# Reshaping a nanobody against a DUF306 domain-containing protein

An arginine on one of the target's strands stood out at this site, offering both a positive charge and a long stem for other side chains to lie against. The target was a DUF306 domain-containing protein from Sphingomonas sanxanigenens, and the binder was a nanobody of 118 residues. Every structure and outcome we will look at was computed, and none was measured at the bench.

Target sequence: MTILLILAGCAAPPASQPTSPPPPPPTADAAGLTGIWAIKAIDNQPLEGAPATIAFAGDRVSGTTGCNRFNGSFQLAGDRLTIGALGTTRMACPPPLMQRETVLLARFAAPLAVSGGAAGTLTLTGTGGETVLLERQ

Starting nanobody: QVQLVESGGGLVQPGGSLRLSCAASGFTFGNLMINWYRQVPGQGLEWVTSIGPGGTAYYADSVKGRFTVSRDNPKSTVSLQMNSLKPEDTGVYYCMAFDVFDFDDDHWGQGTQVTVSS

Residue numbers run sequentially along each chain and follow no antibody numbering scheme.

That arginine was the target's Arg69, and the nanobody's CDR3 loop gathered around it. The same loop reached across to the target's Ile36, while CDR2 approached the target's Pro51 and Gln137. Each mutant was compared with its parent, meaning the best design up to that point.

## F98L

With F98L, predicted affinity fell steeply. The nanobody's Phe98, in CDR3, had rested against the target's Thr64 and Arg69, and with leucine there the complex had no reliable pose. An aromatic face suits the stem and flat charged tip of an arginine. Leucine kept the hydrophobicity but gave up that face, which may explain the loss. The starting design remained the parent.

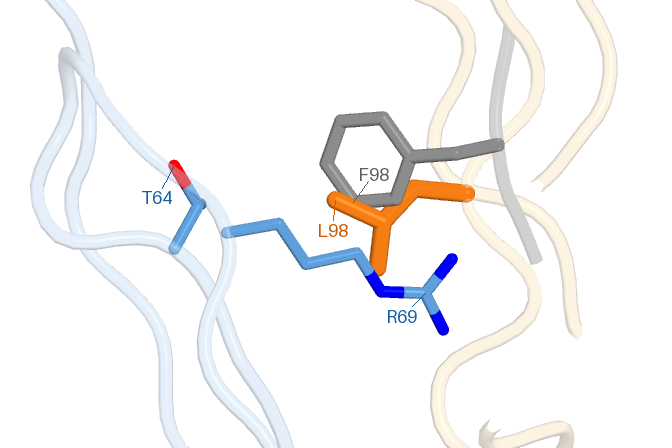
F98L beside the target's Thr64 and Arg69, with the old side chain in gray, the new one in orange and target residues in blue. These views use one predicted model apiece and draw its polar contacts as dashes; some don't hold up in repeat predictions, and the text doesn't count them.

## V100I

The V100I mutant came out behind in the prediction and was set aside. In CDR3, Val100 had touched the target's Ile36 and made a backbone hydrogen bond to the target's Ser62. Isoleucine did both as well, so the contacts did not explain the result. Perhaps there was little room for an extra carbon.

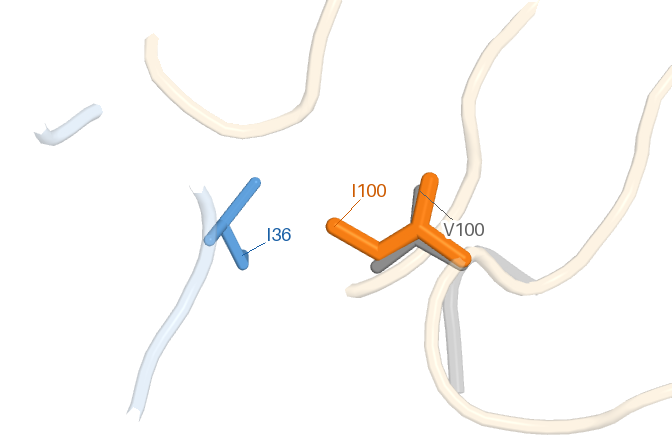
V100I near the target's Ile36, with the old binder laid onto the new pose.

## Y58T

Y58T produced a large drop in predicted affinity and was discarded. The ring of Tyr58, in CDR2, had lain against the target's Pro51, whereas the threonine mutant could not be placed on the target with confidence. Proline stacks well on aromatic rings, and a short, polar threonine probably could not supply a comparable surface.

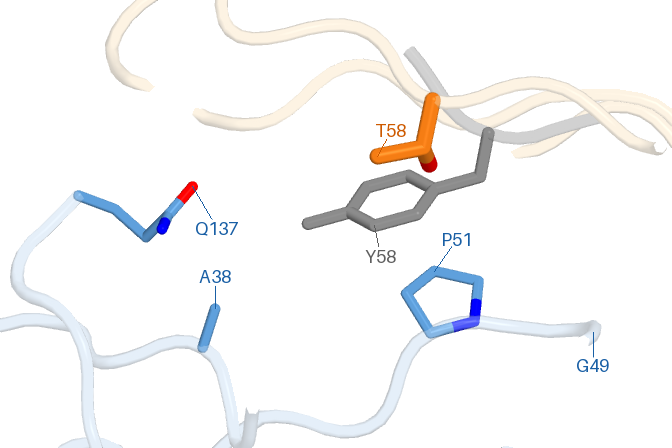
Y58T with the target's Ala38, Gly49, Pro51 and Gln137.

## F103M

Predicted affinity was essentially unchanged by F103M, so the parent stayed. Phe103, in CDR3, had spread over the target's Arg69, Phe70, Asn71 and Thr89, and methionine kept only the contact with Asn71. Notice how much contact disappeared at no evident cost. It suggested that this ring, however well connected it looked, contributed little on balance.

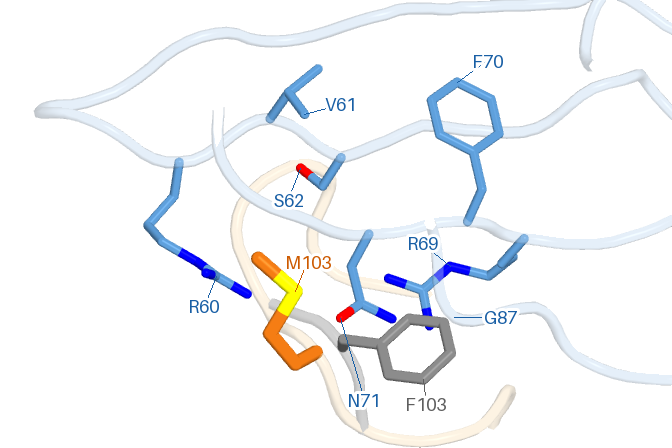
F103M among target residues including Arg69, Phe70 and Asn71.

## F101I

F101I decreased predicted affinity and was not kept. The nanobody's Phe101, also in CDR3, had covered a patch formed by the target's Gly35, Ile36, Ala55 and Ala57. Isoleucine reached only Ile36, and nearby the nanobody's Phe103 lost touch with the target's Thr89. Glycine and alanine leave a low, nonpolar surface, which a broad ring presumably covered better than a compact, branched side chain.

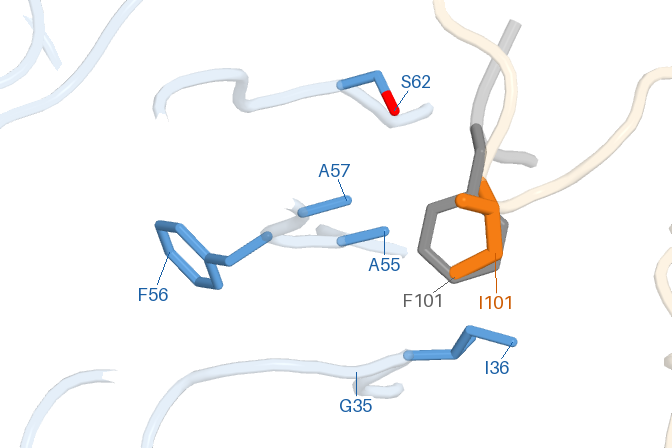
F101I beside the target's Gly35, Ile36, Ala55 and Ala57.

## S50D

The prediction put S50D far behind the parent, and it went no further. Ser50, in CDR2, had sat against the target's Pro51, and with aspartate no dependable pose emerged. Proline offers neither a positive charge nor a hydrogen-bond donor. A plausible reading is that the carboxylate would have been shut away from water with nothing to compensate it.

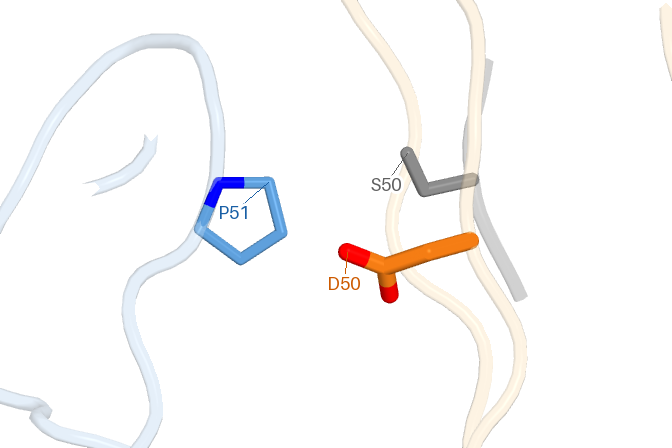
S50D next to the target's Pro51.

## F101L/D105E

Together, the CDR3 mutations F101L and D105E lowered predicted affinity sharply, and neither was retained. Like isoleucine before it, Leu101 held on to the target's Ile36 but let go of Gly35, Ala55 and Ala57. Asp105 had only grazed the target's Arg69, and Glu105 made no lasting contact with the target. The nanobody's Phe103 also came away from the target's Phe70 and Thr89.

The result fitted a preference for a ring at position 101, but with both mutations made at once, we could not divide the blame.

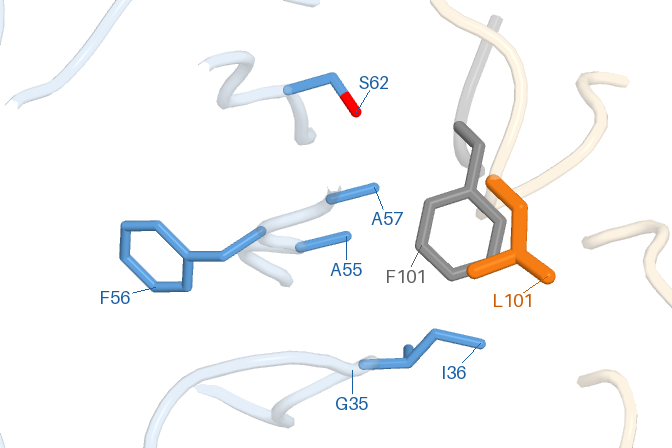
F101L beside the target's Gly35, Ile36, Ala55 and Ala57.

## D104W

D104W came out behind in the prediction, leaving the starting design as the parent. Asp104, in CDR3, had hydrogen-bonded through its backbone to the target's Arg69. Tryptophan merely brushed Arg69 and Asn71, and the nanobody's Phe103 again lost the target's Thr89.

Why would a new side chain remove a backbone bond? The bulky indole may have shifted the loop. The mutation also took away a negative charge close to the arginine.

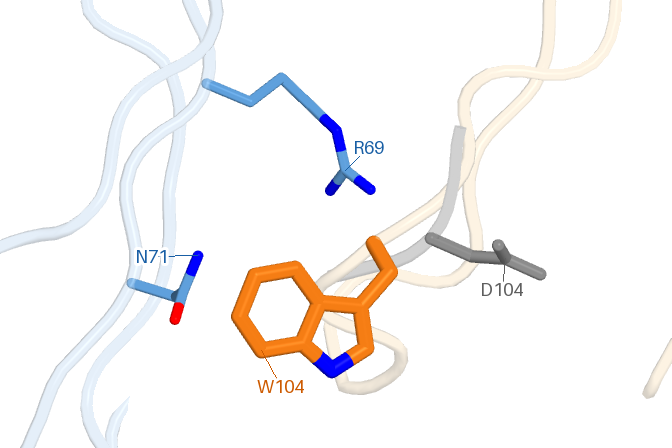
D104W near the target's Arg69 and Asn71.

## V100L

Predicted affinity decreased with V100L, which was also dropped. Leucine preserved valine's contact with the target's Ile36 and its backbone bond to Ser62, and additionally reached the target's Thr53. Meanwhile, the nanobody's Pro53, in CDR2, lost its own contact with Ile36. Both larger side chains at position 100 had now fared worse than valine, hinting at a snug space where extra bulk did not pay.

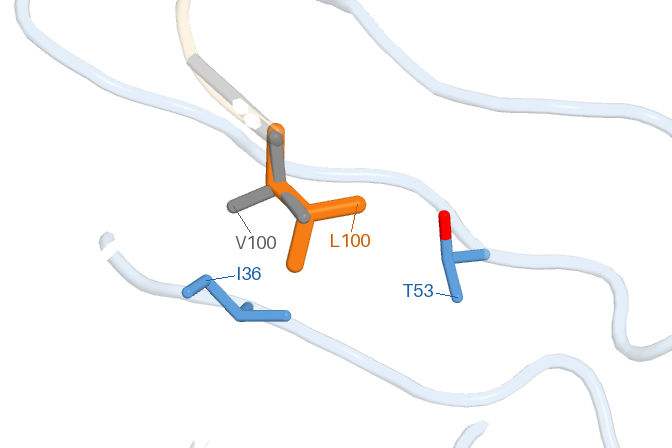
V100L with the target's Ile36 and Thr53.

## D102E

D102E increased predicted affinity, and this mutant became the parent. Asp102, in CDR3, had made a backbone hydrogen bond to the target's Arg69, while glutamate made only glancing contact with it. The contacts therefore offered no explanation for the gain. The charge was preserved, and the longer side chain may have suited the loop's shape or the surrounding water better, but that was conjecture.

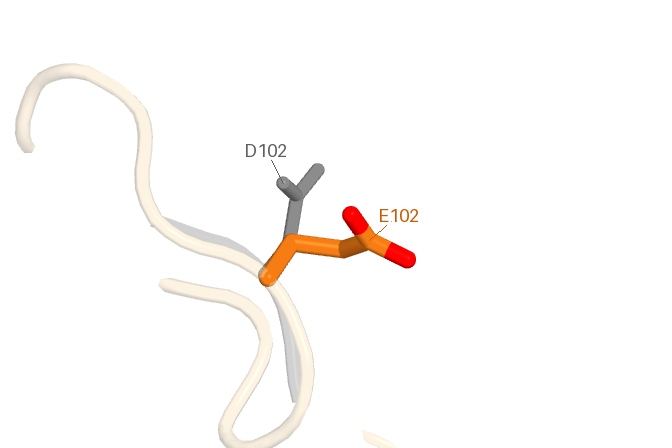
D102E, with no target residue close enough to be drawn.

## D106R

Against the parent carrying Glu102, D106R came out far behind in the prediction and was rejected. Asp106, in CDR3, had formed a salt bridge with the target's Arg69, and the arginine mutant had no trustworthy pose. Reversing the charge removed a partner for Arg69 and put a long, positive side chain in its place. Lost attraction and added repulsion were the likely causes.

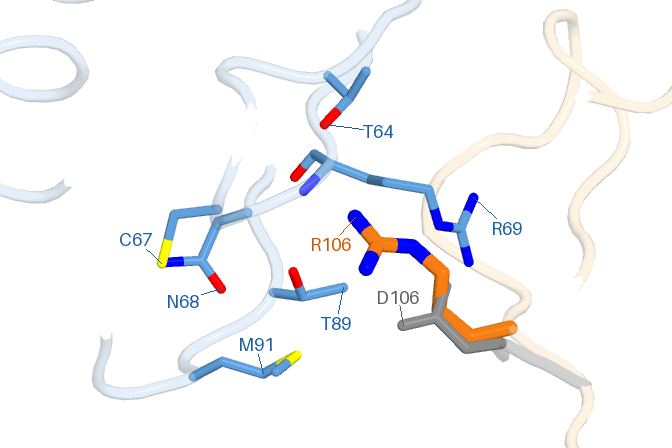
D106R laid onto the earlier design's pose, with target residues including Thr64, Arg69 and Met91.

## F98P

A large decrease in predicted affinity followed F98P, and the parent was unchanged. Where Phe98 had leaned on the target's Thr64 and Arg69, proline left the binding arrangement uncertain. Proline restricts the backbone and lacks an amide hydrogen, so it may have distorted the base of CDR3. Since leucine had also done badly here, the simplest shared explanation was the missing aromatic ring.

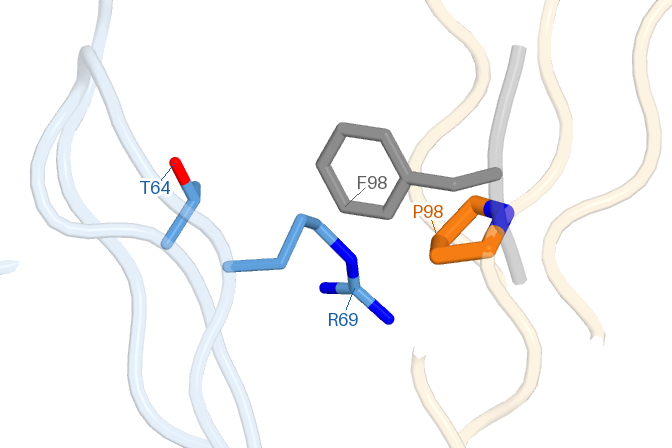
F98P beside the target's Thr64 and Arg69.

## G52L/F103G

The G52L/F103G mutant came out ahead in the prediction, and both mutations joined Glu102 in the new parent. In CDR2, Gly52 had made no stable contact, whereas leucine reached the target's Pro51, Thr53 and Gln137. In CDR3, Phe103 had lain across the target's Arg69, Phe70, Asn71, Thr88 and Thr89, whereas glycine only skimmed Arg69 and Asn71. The nanobody's Met33, in CDR1, also gained a contact with the target's Thr64.

Leucine may have filled an empty space, and glycine may have let CDR3 relax. Neither was tried alone, so the credit belonged to the pair. The result did agree with F103M in suggesting that this phenylalanine was dispensable.

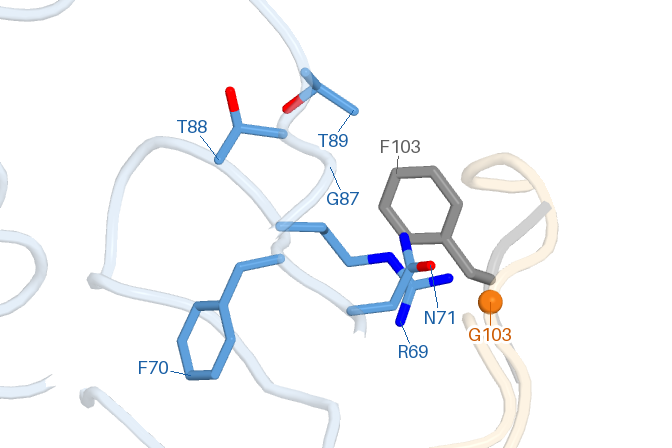
F103G with target residues including Arg69, Phe70, Asn71 and Thr89.

## G54S

Predicted affinity rose with G54S, and it was carried forward into the parent. Gly54, in CDR2, had scarcely reached the target's Gln137. Serine nestled against that glutamine and formed a hydrogen bond with it, although the nanobody's Leu52 lost contact with the target's Pro51. A small hydroxyl side chain is a good match for a polar amide, and the new bond probably outweighed the lost packing.

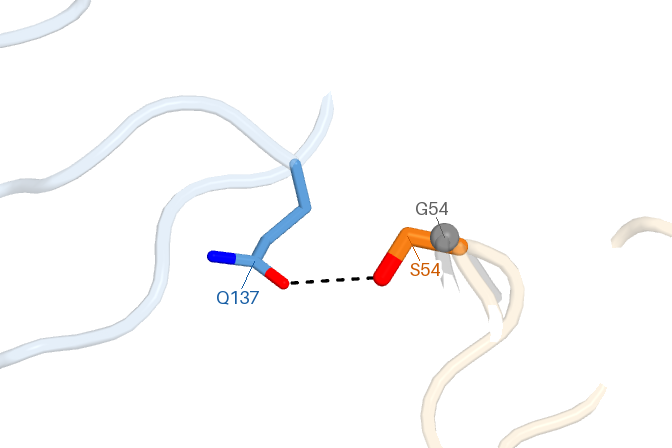
G54S next to the target's Gln137.

## Y58F

Y58F left predicted affinity about where it had been, so the parent kept its tyrosine. Phenylalanine lay against the target's Pro51 just as tyrosine had. Set beside the steep loss with threonine, this suggested that the ring did the work at position 58 and that the hydroxyl added little.

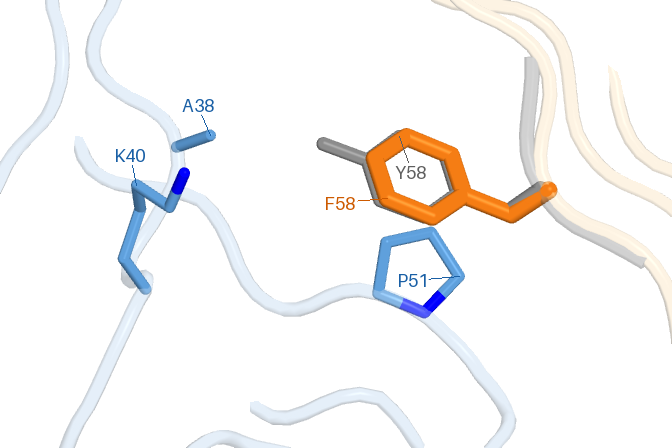
Y58F with the target's Ala38, Lys40 and Pro51.

## The resulting design

The best design overall carried G52L/G54S/D102E/F103G. It came out far ahead of the starting nanobody in the prediction, and its interface was modelled with confidence.

Final nanobody: QVQLVESGGGLVQPGGSLRLSCAASGFTFGNLMINWYRQVPGQGLEWVTSILPSGTAYYADSVKGRFTVSRDNPKSTVSLQMNSLKPEDTGVYYCMAFDVFEGDDDHWGQGTQVTVSS

In this complex, the nanobody's Glu102, Asp104 and Asp105 all made backbone hydrogen bonds to the target's Arg69, while Asp104 and Asp106 formed salt bridges with it. In CDR2, Ser54 and Thr56 hydrogen-bonded to the target's Gln137.

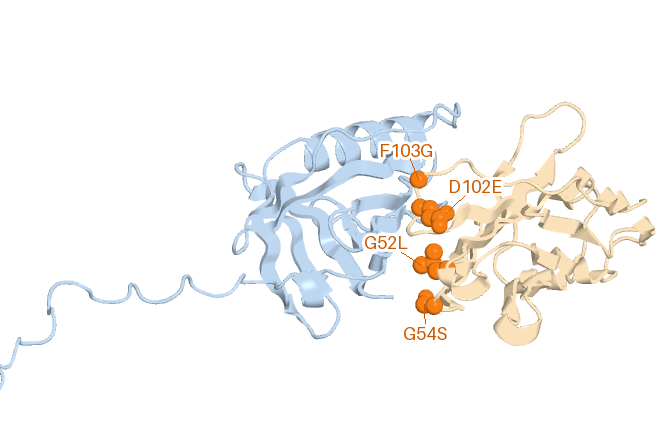
The whole final complex, with the target in pale blue, the binder in pale orange and the side chains that differ from the start as orange spheres.

## What this target wants from a binder

Around the target's Arg69, the predictions favored an aromatic ring at binder position 98 and an acidic CDR3, with glutamate at 102 and aspartates kept at 104 and 106. On the patch around the target's Ile36, they favored phenylalanine at binder position 101 and the compact valine at 100.

Against the target's Pro51, the preference was for tyrosine or phenylalanine at binder position 58 and a small, neutral residue at 50, alongside the framework's Trp47, which was never varied. Near the target's Gln137, serine was favored at binder position 54. Leucine at 52 and glycine at 103 were supported as a pair.

The changes to avoid, according to the predictions, were losing the ring at 58, 98 or 101, enlarging 100, and placing tryptophan at 104, a negative charge at 50 or a positive one at 106.